The target is the twitching motility protein PilT: MSSNNKFVLDANVFIEAYNRYYSFDIAPSFWNALFEHAKSGNIISIDRVKQEINNFHKDDELSKWINNNFAQWFEPTDKEEVIDTYRKIITWAVNQNQYLDIAKNDFASVADSWLVAFAKTYNFIVVTHEQFNADIKKRIPIPNVCRAFNVQYVNTFEMLRRLNIKLG

The starting binder is a nanobody, numbered sequentially along its chain: QVQLVESGGGLVQAGGSLRLSCAASGFTDGTLIMNWFRRAPGKEREFVAAIVALIDKAFYTDSVQGRFTISRDHAKNTVSLQMNSLRPEDTAVYYCAALVISPMANYYYWGQGTRVTVSA

Predicted structure:
């Protein structure tokens, strides 16, 4: 498999960067790097992630940047191929013995399954800070889905290394 | 636009049965999951049962497992909740809900609810 430099970001990549790691006033270079690599075709996210961020971050700096600076790189997920893959992911999830039924129901209402569906359909690497967990019952982590569908995933720091991004 | 109307609620003695029905208008290929939720007096709305539209796979909250059965009638565009061995703690307003795929998010449509009262 050739090296792949196409990354699709989950909601928490933006949110944790904003709240914890790379606030706009401390590390503006992080946000500039996301913008520049989105222009180059290496970094994107999806419309459903944008909606999730906007549901929880109203009129703050993150919401403004998402809607004003990064808006065009939230790709639509209403493509037949993505929807077909999404349906397979939901079918897989409801058939797993590992997860509680409420976790399966909640999984259908969040962007996570759509993110993996998009990544599978178009051969993107999922970017997430979540960890694979063979024992968790109360939610379905993105890495667990990725492994089931043979989708690569990395965290933000590994993405930065692969793109040779130096902050400063 | 999906509209949901519940019926079949009422007063029943403990150990009895009721069948709730939910009529959907505007039901589309975008409907992912049909749900029943309930709200007991003074409590938050809670998940009861769901059926995945594509595969008719049903799943339930623990407290109703084995007593309640969710089902769909594709010809009538209805979803039903058969409630057996009813207990006083099942007393609640029961809501039908549809989770629908839309361009930017999945969206819940809610019915107005039907009251179920289970007397001791």

All structures and binding effects described here come from prediction rather than measurement.

## Round 1

Is L54->P worth making in the binder?

Probably not; binding is predicted to fall. L54, in CDR2, has no steady contact with the target, yet with proline the binder cannot be placed reliably. Contacts do not explain the loss, though proline may distort the loop. The starting design remains the running best.

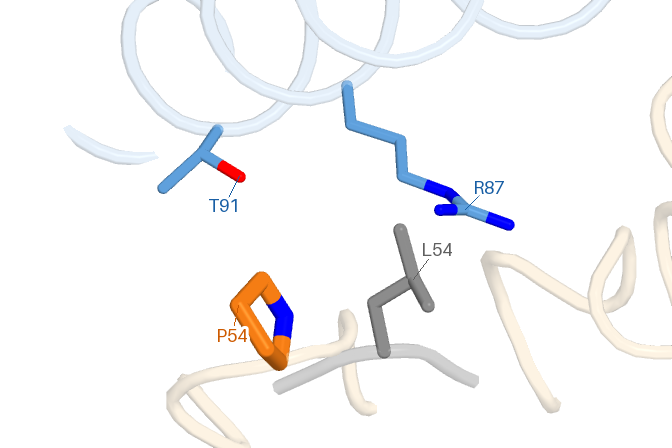
L54->P near target R87 and T91, with the old side chain gray, the new one orange and target residues blue. These views use one predicted model apiece and draw its polar contacts as dashes; the text counts only contacts that most of the models share.

## Round 2

What would you expect L54->D to do to the strength of binding?

It is predicted to weaken it, so leucine stays. With aspartate, the modelled complex becomes uncertain. Since leucine has no lasting contact to lose, the cause is unclear, but this spot may suit a hydrophobic side chain better than a charged one.

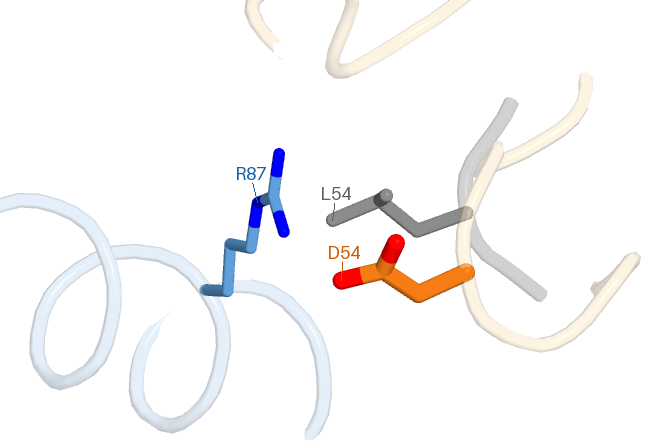
L54->D beside target R87.

## Round 3

Does F59->E damage the interface?

Yes, binding is predicted to suffer, and the mutation is dropped. The binder's F59, in CDR2, rests against target V94, D101 and N105, whereas the variant has no dependable placement. Glutamate probably gives up the ring's packing and brings a like charge close to target D101.

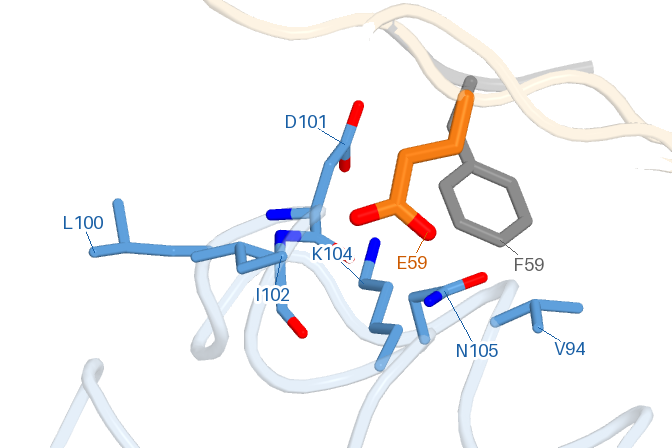
F59->E laid onto the earlier design's pose, among target V94, D101, K104 and N105.

## Round 4

Should the N106->Q variant bind worse than the running best?

Yes, it is predicted to bind worse and is set aside. The binder's N106, in CDR3, hydrogen bonds to target R48, Y86 and the backbone of A108. With glutamine, the binding mode is unresolved. The amide survives, but the longer side chain may carry it past its partners.

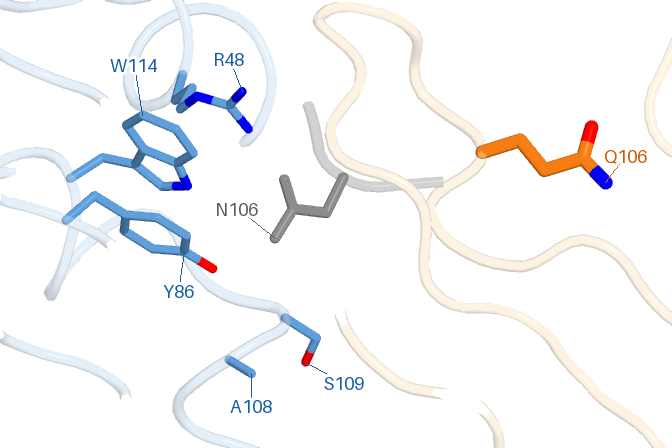
N106->Q laid onto the earlier design's pose, with target R48, Y86, A108, S109 and W114.

## Round 5

Does the F59->Y variant outperform the running best?

No, it is predicted to underperform, so phenylalanine stays. Tyrosine adds only a hydroxyl to the ring that meets target V94, D101 and N105, yet no convincing complex emerges. The site may lack the room or a partner for that polar group.

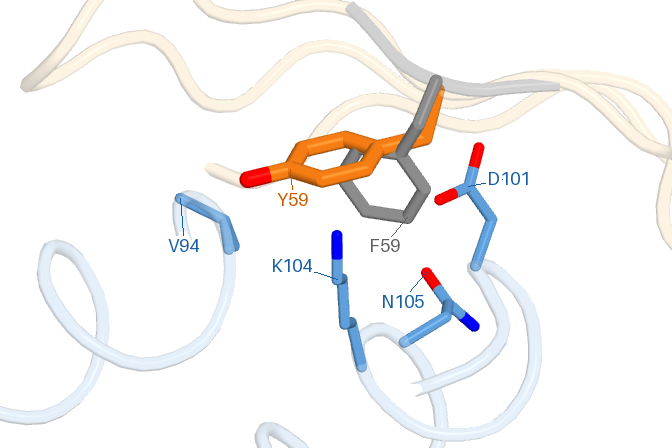
F59->Y laid onto the earlier design's pose, with target V94, D101, K104 and N105.

## Round 6

Is M104->D a worthwhile mutation?

Probably, yes. A gain in binding is predicted, and this variant becomes the running best. Methionine and aspartate at this CDR3 position both only graze target D47, R48 and Q51, but the backbone of binder A105 gains a hydrogen bond to target R48. Aspartate may complement that arginine's charge and help the loop settle against it.

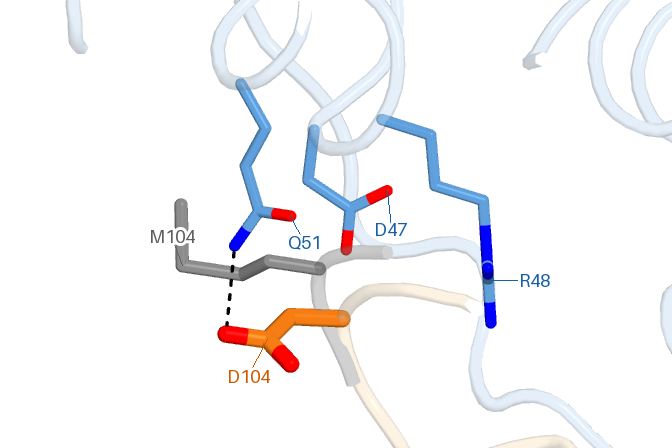
M104->D near target D47, R48 and Q51.

## Round 7

What is Y107->R likely to do to binding, if anything?

It is predicted to weaken it greatly and is not kept. The binder's Y107, in CDR3, only brushes target Q51, and the arginine variant cannot be positioned with confidence. So light a contact does not explain the loss; tyrosine may instead support the loop's shape.

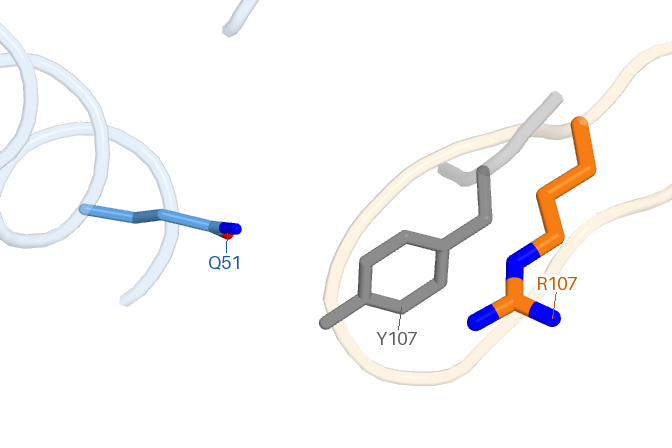
Y107->R beside target Q51.

## Round 8

Would A50->S harm the interface?

Yes, predicted binding suffers badly, so alanine stays. The binder's A50, in CDR2, makes slight contact with target N105, and serine leaves the arrangement of the complex in doubt. Its hydroxyl may disturb the hydrogen bonding around that target asparagine.

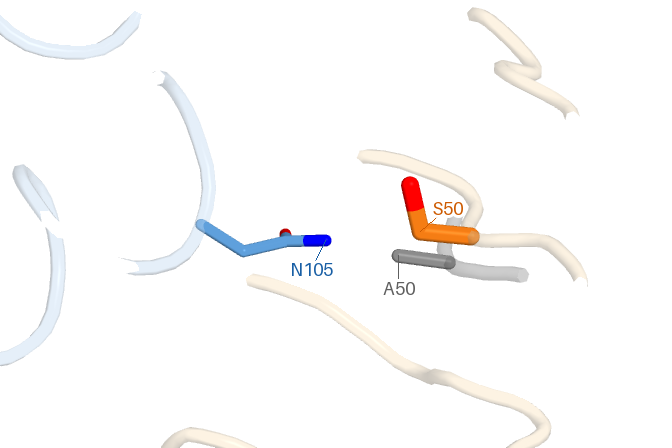
A50->S beside target N105.

## Round 9

Would you expect the N106->A variant to bind worse than the running best?

Yes, it is predicted to be far worse and is discarded. Alanine cannot make the side-chain hydrogen bonds that asparagine offers to target R48, Y86 and the A108 backbone, and no reliable binding mode appears. Those bonds probably anchor CDR3.

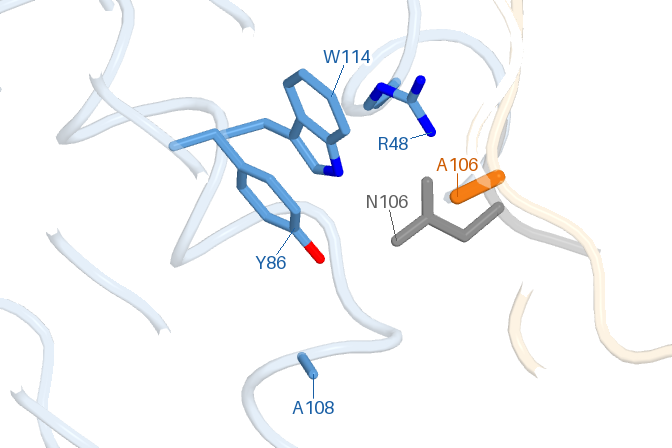
N106->A among target R48, Y86, A108 and W114.

## Round 10

Is it correct to say that the L54->F variant outperforms the running best?

Yes, it is predicted to bind far better, and F54 is carried forward with D104. Where leucine has no steady partner, phenylalanine lies against R87 and I90 on a target helix. The larger, flat ring probably reaches the isoleucine and the arginine's long side chain, burying surface that leucine misses.

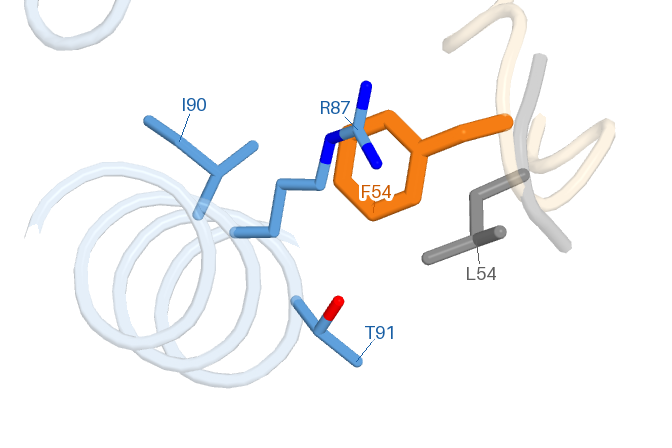
L54->F with target R87, I90 and T91.

## Round 11

Is V52->Y worth making?

Probably not; binding is predicted to fall steeply, and valine is retained. In the running best, binder V52 in CDR2 lightly touches target I90 and V94. The tyrosine variant has no trustworthy placement, which suggests too little room for a ring beside this helix.

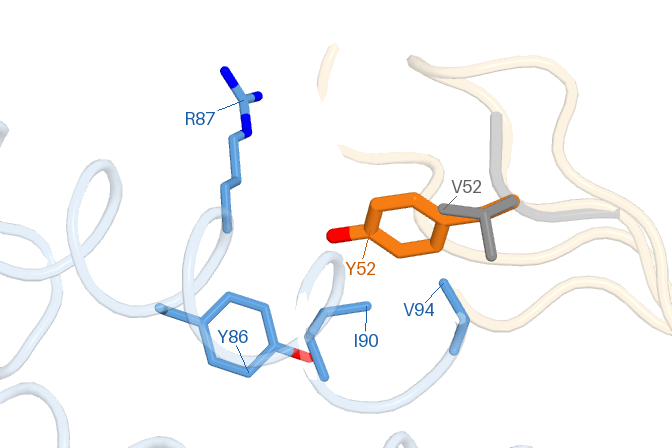
V52->Y laid onto the earlier design's pose, with target Y86, R87, I90 and V94.

## Round 12

How would you expect N106->I to affect binding?

A large loss is predicted, so asparagine stays. Isoleucine is similar in size but has no polar group for target R48, Y86 or the A108 backbone, and the modelled complex is unreliable. Together with glutamine and alanine, it suggests that this site needs both asparagine's chemistry and its length.

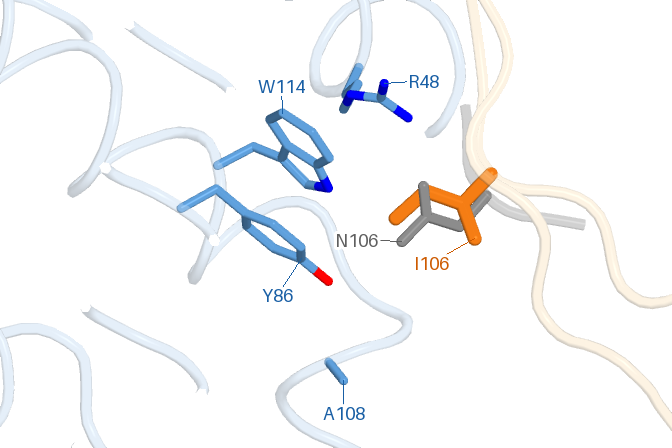
N106->I among target R48, Y86, A108 and W114.

## Round 13

Does I55->V damage the interface?

Yes, binding is expected to suffer, and the mutation is dropped. The binder's I55, in CDR2, sits snugly against target T91, while valine hardly reaches it. Shortening the side chain probably loosens the fit.

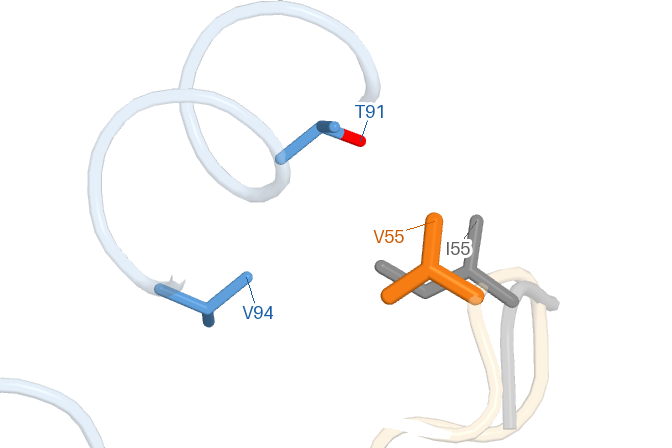
I55->V near target T91 and V94.

## Round 14

Should the A50->T variant bind worse than the running best?

Yes, it is predicted to bind much worse and is set aside. Threonine turns alanine's faint contact with target N105 into a hydrogen bond, but the binder shifts. Binder L32 gains packing with target W114, binder I101 meets target I83, and binder Y107 hydrogen bonds to target D47.

In exchange, binder N35 loses its hydrogen bond to target N105, and binder L99 leaves target A108 and S109. The losses apparently outweigh the gains. As with serine, a hydroxyl here may upset the surrounding contacts.

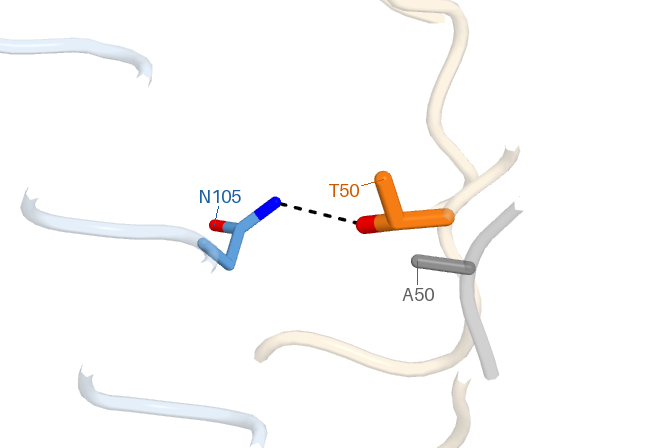
A50->T beside target N105.

## Round 15

Does the F54->E variant outperform the running best?

No, it is predicted to fall far short, so phenylalanine stays. The ring that covers target R87 and I90 is gone, and the binder's position becomes uncertain. Glutamate could in principle pair with the arginine, but, like the aspartate result, this suggests that nonpolar packing matters more here than opposite charge.

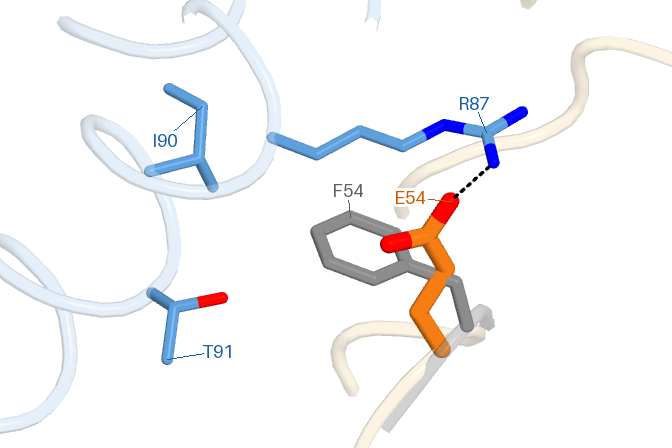
F54->E with target R87, I90 and T91.

## Round 16

Is I33->L worth making in the binder?

Probably, yes. Binding is predicted to improve, and the mutation is kept. The binder's I33, in CDR1, only skims target N105 and A108, whereas leucine settles against A108. The two side chains are the same size, so moving the branch outward probably gives the better fit.

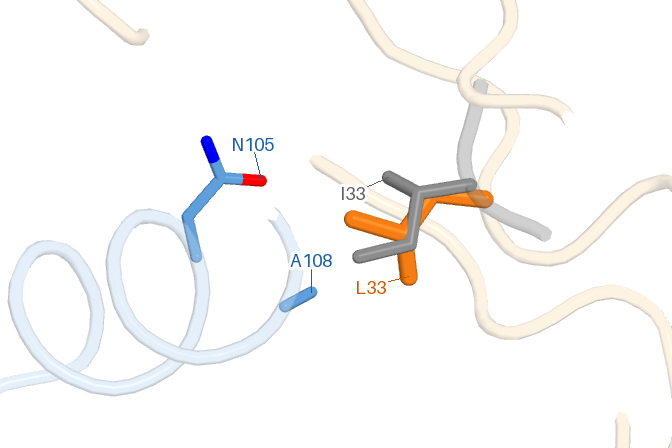
I33->L near target N105 and A108.

## What PilT wants from a binder

The best design overall carries I33->L/L54->F/M104->D. It is predicted to bind far better than the start, and its interface is modelled with confidence.

Its sequence is: QVQLVESGGGLVQAGGSLRLSCAASGFTDGTLLMNWFRRAPGKEREFVAAIVAFIDKAFYTDSVQGRFTISRDHAKNTVSLQMNSLRPEDTAVYYCAALVISPDANYYYWGQGTRVTVSA

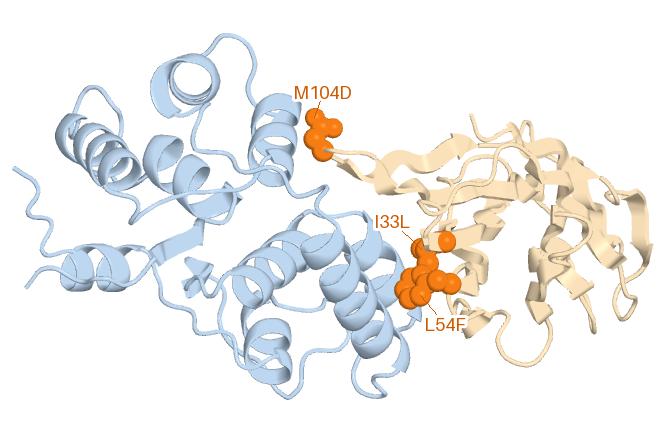
The final complex, with the target pale blue, the binder pale orange and the side chains from I33->L/L54->F/M104->D as orange spheres.

The predictions favor hydrophobic cover along the target helix bearing Y86, R87, I90, T91 and V94. The binder supplies it with L32, a compact V52, an aromatic F54 and an isoleucine at 55. Around target D101 to A108, they favor phenylalanine at binder position 59, leucine at 33 and a small, nonpolar alanine at 50. Binder F47 and L99 add packing there, while binder N35 and Y108 hydrogen bond to target N105.

In CDR3, the predictions favor asparagine at 106, linking target R48, Y86 and the A108 backbone, along with aspartate at 104, which lies against target D47 in the final model. The backbones of binder S102 and A105 also hold target R48, and binder I101 meets target Y86 and W114.

On the binder, the predictions argue against proline or acidic residues at 54, added polarity at 50 or 59, a bulky ring at 52, a shorter side chain at 55, arginine at 107 and replacing N106. Positions with only light target contact should not be assumed free to change.